User: The target is Immunity 53 family protein, a bacterial protein, and the binder is a nanobody. Which part of the target's surface does the nanobody cover? Here are the two sequences.
Target: MDALEWLQQWYLSQCDGDWEHDSGITIDTLDNPGWRMEINLWGTTFSDLTLERITVERTDDNWYHAWIENNKFELACGPLNLTEGIEVFKKLTER
Starting nanobody: QVQLVESGGGLVQAGGSLRLSCAASGSSISNDLMGWYRQAPGKQRELVATIDSDGSTNYADSVKGRFTISRDNAKNTVYLQMNSLKPEDTAVYYCRHWKFSGRSLDAYWGQGTQVTVSS

Backbone model:
């Protein structure tokens, strides 16, 4: 299953009529260029997840930061690193 | 304009200690991730340590237990305490500042400070 298909299934699995209305997931672009993704963990079965900040900097266009802050999974990444960032979250949920 | 100025480098014998400072100006570091990188001759620049705005830290395996990153937001300054120094720690040490600025994660380097550990 590719990362985006996995994220869609995970999203559906957490929908309970409240979480997706008040919280959910945002994916947006960054001016770097790049992507920003936030997954609200409050109200999900993963609200206790923690993550030491991951900082990977390979090139100006190939990088990502992943962390958890204020009960949200946070990703900031380069233009081609969104899949890699989703996979970080996937692995975190599979612990 | 964001500027990062490192200081505290120098020559030290193996087993010794140094404390590096990174003074930031032009922007507050209070809400930002700060870090230290190093680059030894002929090697790629490598991450040494990071400290997030909430005080959470991360370290490269090669320095865990020997180096401590800290921040003083009132002085707009980040520190790297380096203990039990080894010749392998010889490098130019660079401060790194990541800052969200609207829709961008901007990143800044200092000019570096030389650390030389003699046997």
């Amino acid at each position: 299953m590719d990362a985006l298909e996995w994220l869609q299934q995970w999203y559906l699995s957490q929908c309970d009529g409240d979480w997706e209305h008040d919280s959910g997931i945002t994916i947006d672009t960054l001016d770097n260029p790049g992507w920003r993704m936030e997954i609200n963990l409050w109200g999900t079965t993963f609200s206790d997840l923690t993550l030491e900040r991951i900082t990977v900097e390979r090139t100006d266009d190939n990088w990502y930061h992943a962390w958890i802050e204020n009960n949200k999974f946070e990703l900031a990444c380069g233009p081609l690193n969104l899949t890699e960032g989703i996979e970080v979250f996937k692995k975190l949920t599979e612990r | 304009q964001v500027q990062l100025v490192e200081s505290g480098g120098g020559l030290v014998q193996a087993g010794g200690s140094l404390r590096l400072s990174c003074a930031a100006s032009g922007s507050s570091i209070s809400n930002d991730l700060m870090g230290w990188y190093r680059q030894a001759p002929g090697k790629q620049r490598e991450l040494v340590a990071t400290i997030d705005s909430d005080g959470s830290t991360n370290y490269a395996d090669s320095v865990k237990g020997r180096f401590t990153i800290s921040r003083d937001n009132a002085k707009n300054t980040v520190y790297l305490q380096m203990n039990s120094l080894k010749p392998e720690d010889t490098a130019v040490y660079y401060c790194r500042h990541w800052k969200f600025s609207g829709r961008s994660l901007d990143a800044y380097w200092g000019q570096g400070t030389q650390v030389t550990v003699s046997s």

Model: It covers a face made mostly of strands, with loops at its edge. Numbering is sequential along each chain as shown. One side is acidic, with the target's Asp28 and Asp31. The middle is aromatic and flat, with Trp63, His65 and Trp67, and Arg36 and Ala76 close by. The other side mixes charges: Arg53 sits among Glu52, Glu57 and Glu69. The binder's CDR3 covers most of this, while CDR1 and CDR2 sit over Arg53 and Glu52. Nothing here has been measured at the bench: the structures and the outcomes are all computed.

User: Start with the binder's Arg96, in CDR3, which forms a salt bridge with the target's Glu57. Would the Arg96 to Tyr variant bind the target weaker than the running best, which is still the starting design, or stronger?

Model: Weaker, most likely, by a plain predicted margin, so the starting design stays. The model doesn't settle on a placement for Tyr96. A likely reason is charge: tyrosine is neutral and can't replace arginine's salt bridge to Glu57.

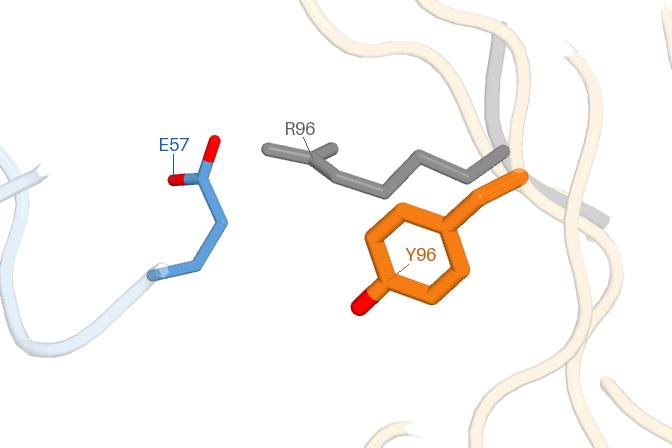
Arg96 to Tyr beside the target's Glu57, with the old side chain gray, the new one orange and the target's residue blue. In every panel, a dashed line is a polar contact in that particular model; the text goes by what most predictions agree on, which may be fewer bonds.

User: Next, two CDR3 mutations together: Trp98 to His and Leu105 to Asn. Trp98 packs against the target's Thr55, Glu57 and His65 and hydrogen-bonds to Glu57 and His65. Leu105 packs on Trp63 and His65, and its backbone hydrogen-bonds to Asn32. How would you characterise the impact of the pair on the bound state?

Model: The bound state is destabilised, and the predicted loss is large. The running best doesn't change. Neither new side chain gets a reliable position. Both replacements are smaller or more polar than what they replace, which probably costs packing on the aromatic surface, but the pair can't show which mutation matters more.

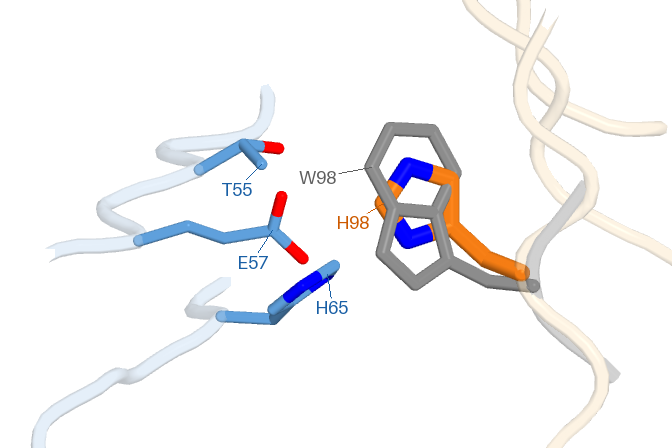
Trp98 to His laid onto the earlier design's pose, near the target's Thr55, Glu57 and His65.

User: Leu33, in CDR1, packs on the target's Arg53. Predict the outcome of Leu33 to Phe on complex formation with the target.

Model: Complex formation is predicted to be disfavoured, plainly though not drastically, and Leu33 is kept. The modelled position of Phe33 is uncertain. Phenylalanine is also nonpolar but larger, so a lack of room is a possible cause.

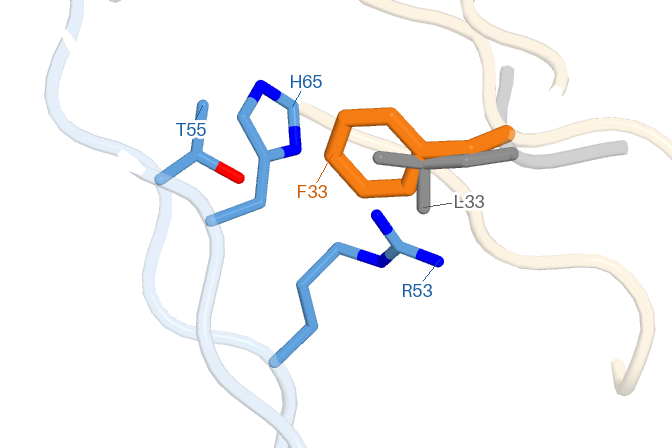
Leu33 to Phe near the target's Arg53, Thr55 and His65.

User: Arg103, in CDR3, has salt bridges with the target's Asp28 and Asp31. It also hydrogen-bonds to Thr29, both side chain and backbone, and pairs backbone to backbone with Asp31. Is the effect of Arg103 to Trp on affinity positive, negative, or null?

Model: Negative, with a large predicted drop, so the starting design is still the running best. No dependable pose emerges for Trp103. Tryptophan has no positive charge to offer the two aspartates, which probably explains much of the loss.

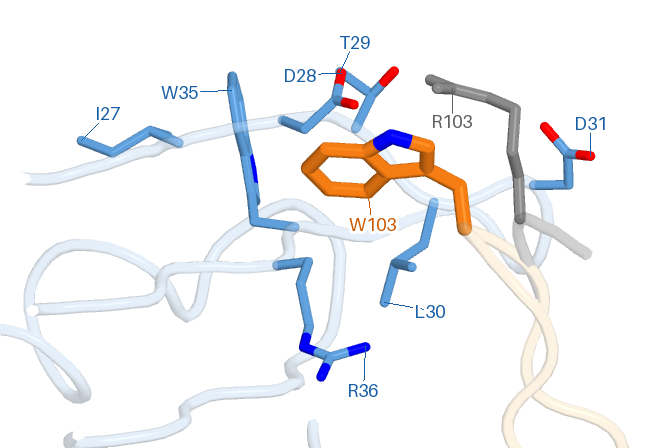
Arg103 to Trp laid onto the earlier design's pose, near the target's Asp28, Thr29 and Asp31.

User: Back to Leu105, this time alone. It packs on the target's Trp63 and His65, with its backbone bonded to Asn32. If Leu105 to Phe were made, would binding to the target suffer?

Model: No, binding is predicted to improve, by a plain margin, and this design becomes the running best. Phe105 keeps those contacts and adds Ala76. Elsewhere, the binder's framework Leu47 now packs on Thr55, while Arg103 loses its salt bridge with Asp28. The larger aromatic ring probably covers more of this nonpolar surface.

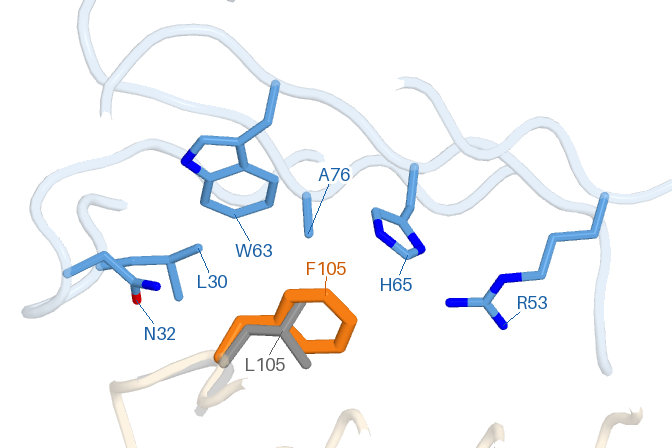
Leu105 to Phe among the target's Asn32, Trp63, His65 and Ala76.

User: With Phe105 in place, take Leu33 to Trp together with Phe100 to Ile. Leu33 still packs on Arg53, and Phe100, in CDR3, packs on the target's Arg36, Trp67 and Ala76. Would this double variant bind the target weaker than the running best, or stronger?

Model: Weaker, most likely, and by a large predicted margin, so neither mutation is kept. The model is unsure where either new side chain goes. One position gets bulkier and the other loses its aromatic ring. Either could hurt, and this design doesn't separate them.

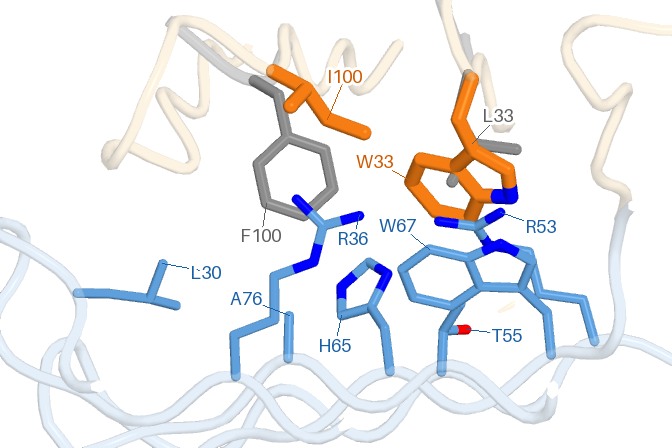
Leu33 to Trp and Phe100 to Ile near the target's Arg36, Arg53, Trp67 and Ala76.

User: Now Phe100 to Leu with Arg103 to Leu. Phe100 has the contacts just described. Arg103 now hydrogen-bonds to Thr29, side chain and backbone, and pairs backbone to backbone with Asp31. How would you characterise the impact of this pair on the bound state?

Model: The bound state is strongly destabilised in the prediction, and the running best stands. Leu100 still packs on Arg36 and Trp67 but loses Ala76. Leu103 packs on Asp28 and keeps the backbone pairing, but its bonds to Thr29 are gone, as is the binder's Ser104 bond to Asn32. Putting a nonpolar side chain beside acidic residues probably contributes, though the shares of the two mutations are unknown.

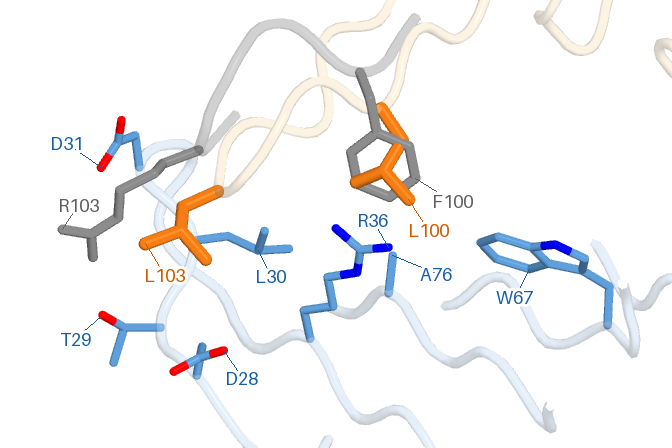
Phe100 to Leu and Arg103 to Leu near the target's Asp28, Thr29, Asp31, Arg36, Trp67 and Ala76.

User: Consider Phe100 by itself, packed on Arg36, Trp67 and Ala76. Predict the outcome of Phe100 to Asn on complex formation with the target.

Model: Complex formation is predicted to be disfavoured, by a plain margin, and Phe100 remains. Asn100 keeps only a faint contact with Trp67. Leu47 also loses Thr55, and Arg103 loses its bonds to Thr29. A small polar side chain is probably a poor substitute for an aromatic ring here.

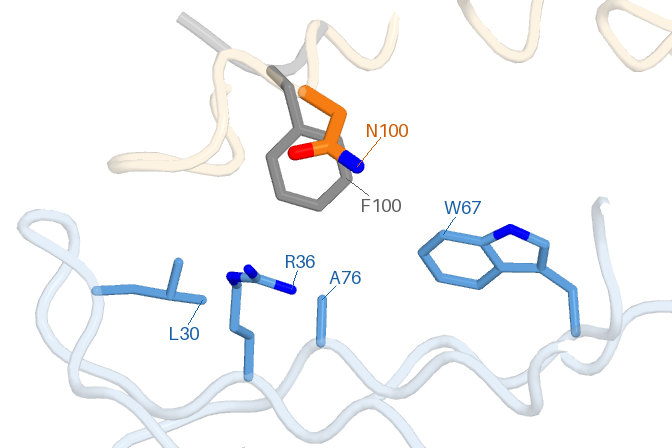
Phe100 to Asn near the target's Leu30, Arg36, Trp67 and Ala76.

User: Next, Trp98 to Phe with Ser104 to Asn, both in CDR3. Trp98 packs on Thr55, Glu57 and His65 and hydrogen-bonds to the latter two, while Ser104 hydrogen-bonds to the target's Asn32. Is the effect of the pair on affinity positive, negative, or null?

Model: Negative, and the predicted loss is large, so both original residues stay. Phe98 packs only on His65, and Asn104 makes only slight contact with Asp31 and Asn32. Phe100 gains Leu30 and Phe105 gains Trp67, but Leu47 loses Thr55. Phenylalanine can't form tryptophan's side-chain hydrogen bonds, a likely part of the cause, though the mutations aren't tested apart.

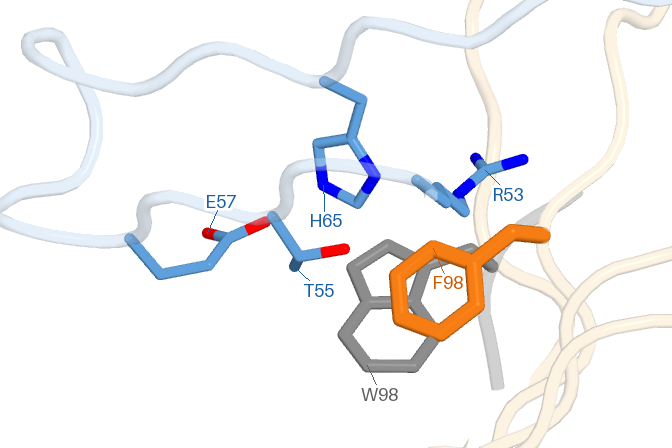
Trp98 to Phe near the target's Arg53, Thr55, Glu57 and His65.

User: Phe105 packs on Trp63, His65 and Ala76, with its backbone bonded to Asn32. If Phe105 to His were made, would binding to the target suffer?

Model: Yes, binding is predicted to suffer badly, and Phe105 stays. His105 has no trustworthy modelled position. Histidine is aromatic too, but smaller and more polar, which probably suits this nonpolar contact less well.

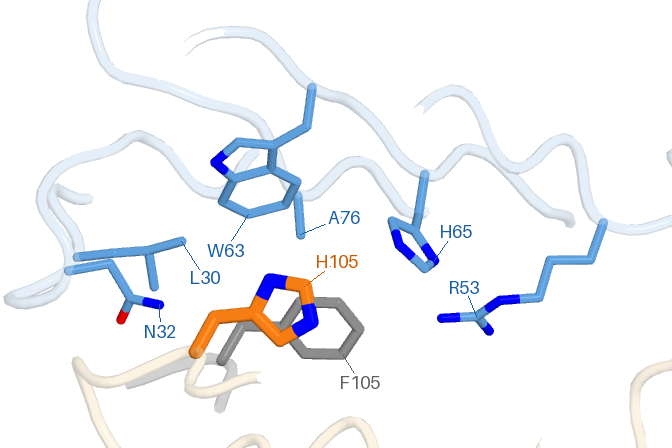
Phe105 to His near the target's Asn32, Trp63, His65 and Ala76.

User: Leu33 sits against the positively charged Arg53. Would the Leu33 to Glu variant bind the target weaker than the running best, or stronger?

Model: Weaker, most likely, with a large predicted drop, and leucine is retained. Glu33 can't be placed with any certainty. Opposite charges might seem promising beside Arg53, but any such attraction evidently doesn't make up for losing the nonpolar side chain in this model.

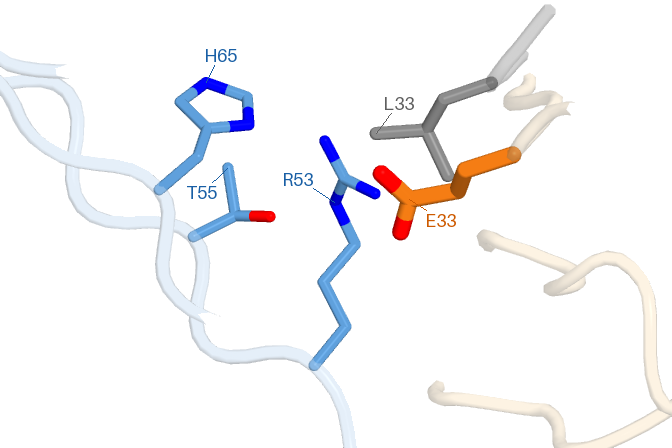
Leu33 to Glu near the target's Arg53, Thr55 and His65.

User: What about a neutral polar residue there? Leu33 packs on Arg53 alone. How would you characterise the impact of Leu33 to Gln on the bound state?

Model: The bound state is destabilised, by a plain predicted margin, so Leu33 holds its place. Yet Gln33 packs on Arg53 and hydrogen-bonds to Arg53, Thr55 and His65, and the binder's Asp52 also packs on Arg53. The contacts don't explain the loss. More hydrogen bonds in a model don't guarantee a better prediction.

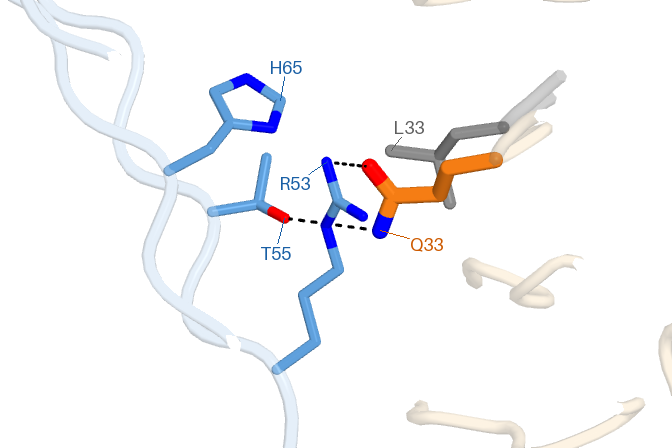
Leu33 to Gln near the target's Arg53, Thr55 and His65.

User: Ser104 hydrogen-bonds to Asn32, close to the acidic Asp31. Predict the outcome of Ser104 to Lys on complex formation with the target.

Model: Complex formation is predicted to be disfavoured, plainly, and Ser104 remains. Lys104 only grazes Asp31 and Asn32, although Phe100 gains packing on Leu30. The lost hydrogen bond may matter more than having a positive charge near Asp31.

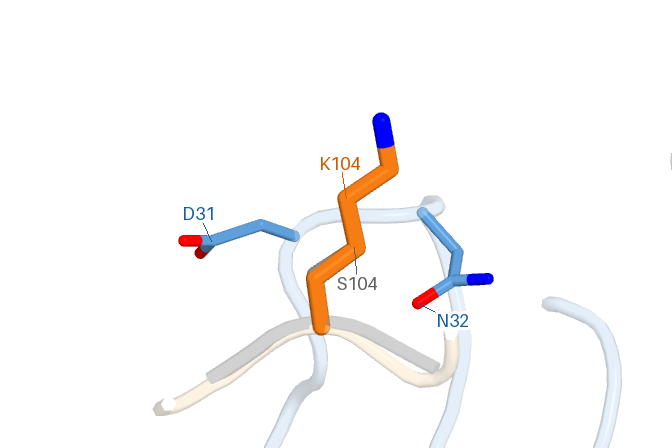
Ser104 to Lys near the target's Asp31 and Asn32.

User: Now two tyrosines together: Phe100 to Tyr and Ser104 to Tyr. Phe100 packs on Arg36, Trp67 and Ala76, and Ser104 hydrogen-bonds to Asn32. Is the effect of the pair on affinity positive, negative, or null?

Model: Negative, by a large predicted margin, so the running best is unchanged. Tyr100 keeps all three of Phe100's contacts, Tyr104 packs on Asp31 and Asn32, and Arg103 gains packing on Asp31. Losing Leu47's contact with Thr55 and Ser104's hydrogen bond hardly seems enough to account for such a drop. The contacts leave it unexplained.

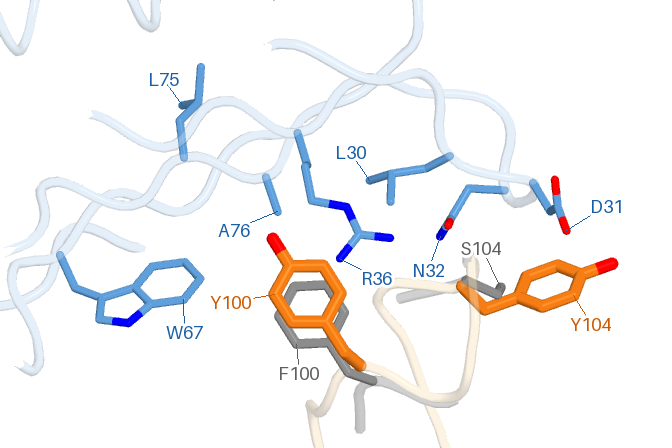
Phe100 to Tyr and Ser104 to Tyr near the target's Asp31, Asn32, Arg36, Trp67 and Ala76.

User: Arg103 hydrogen-bonds to Thr29, side chain and backbone, and pairs with Asp31 through its backbone. If Arg103 to Lys were made, would binding to the target suffer?

Model: No, it is predicted to hold about steady. With no clear gain, the running best keeps Arg103. Lys103 loses the bonds to Thr29 but keeps the backbone pairing. Lysine also keeps the positive charge near the aspartates, which may be why little changes.

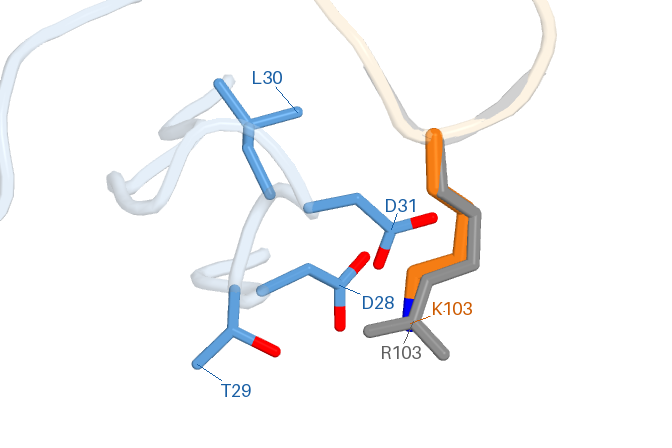
Arg103 to Lys near the target's Asp28, Thr29 and Asp31.

User: Take Phe100 to Trp with Ser104 to Lys. Phe100 packs on Arg36, Trp67 and Ala76, and Ser104 hydrogen-bonds to Asn32. Would this double variant bind the target weaker than the running best, or stronger?

Model: Stronger, most likely, by a plain predicted margin, and both mutations are carried forward. Trp100 packs on Leu30, Arg36 and Ala76, and Lys104 now packs on Asp31 and Asn32. Phe105 gives up Ala76. Lys104 alone is predicted to be unfavourable, so the gain probably depends on Trp100, whose larger ring can cover more surface. Trp100 without Lys104 is untested.

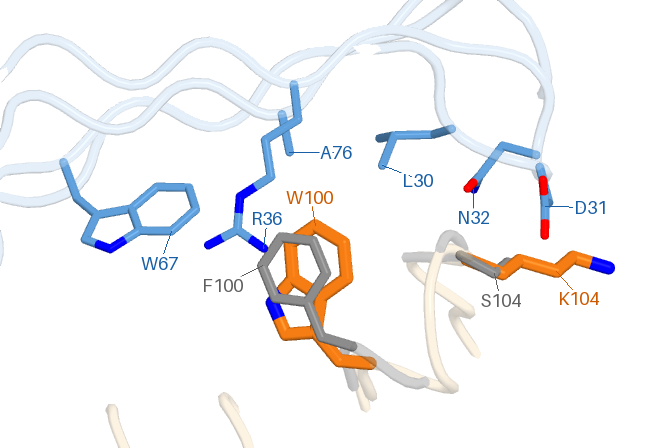
Phe100 to Trp and Ser104 to Lys near the target's Leu30, Asp31, Asn32, Arg36 and Ala76.

User: On that new running best, look at Asn58 in CDR2, which hydrogen-bonds to the target's Glu52. How would you characterise the impact of Asn58 to Ser on the bound state?

Model: The bound state is stabilised, by a plain predicted margin, and Ser58 joins the running best. Ser58 packs on Glu52 instead of hydrogen-bonding to it, while the backbone of the neighbouring Tyr59 gains a hydrogen bond to Glu52. The smaller side chain may leave room for that exchange.

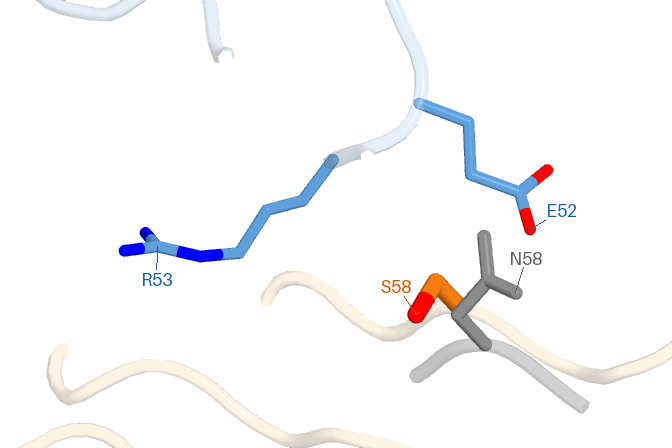
Asn58 to Ser near the target's Glu52 and Arg53.

User: Asp52, also in CDR2, forms a salt bridge with Arg53 but lies close to the target's Glu69, which has the same charge. Predict the outcome of Asp52 to Leu on complex formation with the target.

Model: Complex formation is predicted to be strongly disfavoured, and Asp52 stays. The model gives Leu52 no clear position. Leucine removes the like-charge clash with Glu69 but also the salt bridge with Arg53, and the lost attraction probably outweighs the relief.

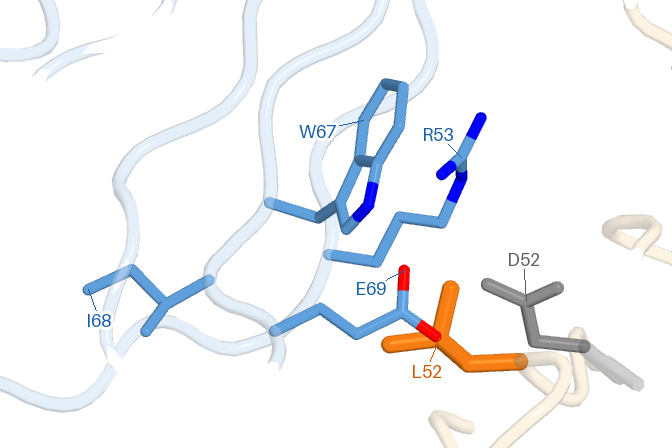
Asp52 to Leu near the target's Arg53 and Glu69.

User: Which design stands at the end?

Model: The one with Leu105 to Phe, Phe100 to Trp, Ser104 to Lys and Asn58 to Ser. It is predicted to bind far better than the starting design, with a confidently modelled interface. Whether it really binds is unknown.
Final nanobody: QVQLVESGGGLVQAGGSLRLSCAASGSSISNDLMGWYRQAPGKQRELVATIDSDGSTSYADSVKGRFTISRDNAKNTVYLQMNSLKPEDTAVYYCRHWKWSGRKFDAYWGQGTQVTVSS

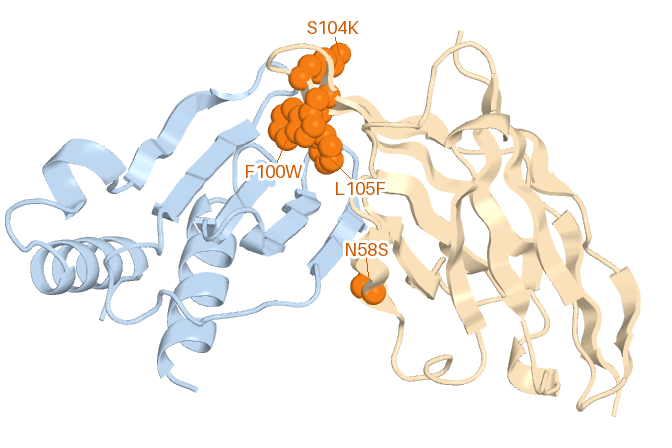
The whole final complex, with the target pale blue, the binder pale orange and the side chains that differ from the start as orange spheres.

User: So what does this target want from a binder?

Model: The predictions favor a large, nonpolar aromatic at 105, against Trp63 and His65: phenylalanine beats leucine, and histidine does badly. Position 100, over Leu30, Arg36 and Ala76, also seems to want a large ring. Asparagine alone is unfavourable there and tryptophan does well alongside Lys104, but tyrosine, leucine and isoleucine were tried only in losing pairs.

Charge matters at the edges. Position 103 favors a positive side chain near Asp28 and Asp31, with arginine and lysine about equal. Asp52 suits Arg53, and Arg96 suits Glu57, though each rests on a single replacement. Position 33 favors leucine over phenylalanine, glutamine and glutamate, so avoid polarity or extra bulk there. Trp98 looks worth keeping, but its replacements were tested only in pairs. At 58, small serine is favored over asparagine beside Glu52. Position 104 depends on its surroundings: lysine is predicted to hurt beside Phe100, yet is part of a gain beside Trp100.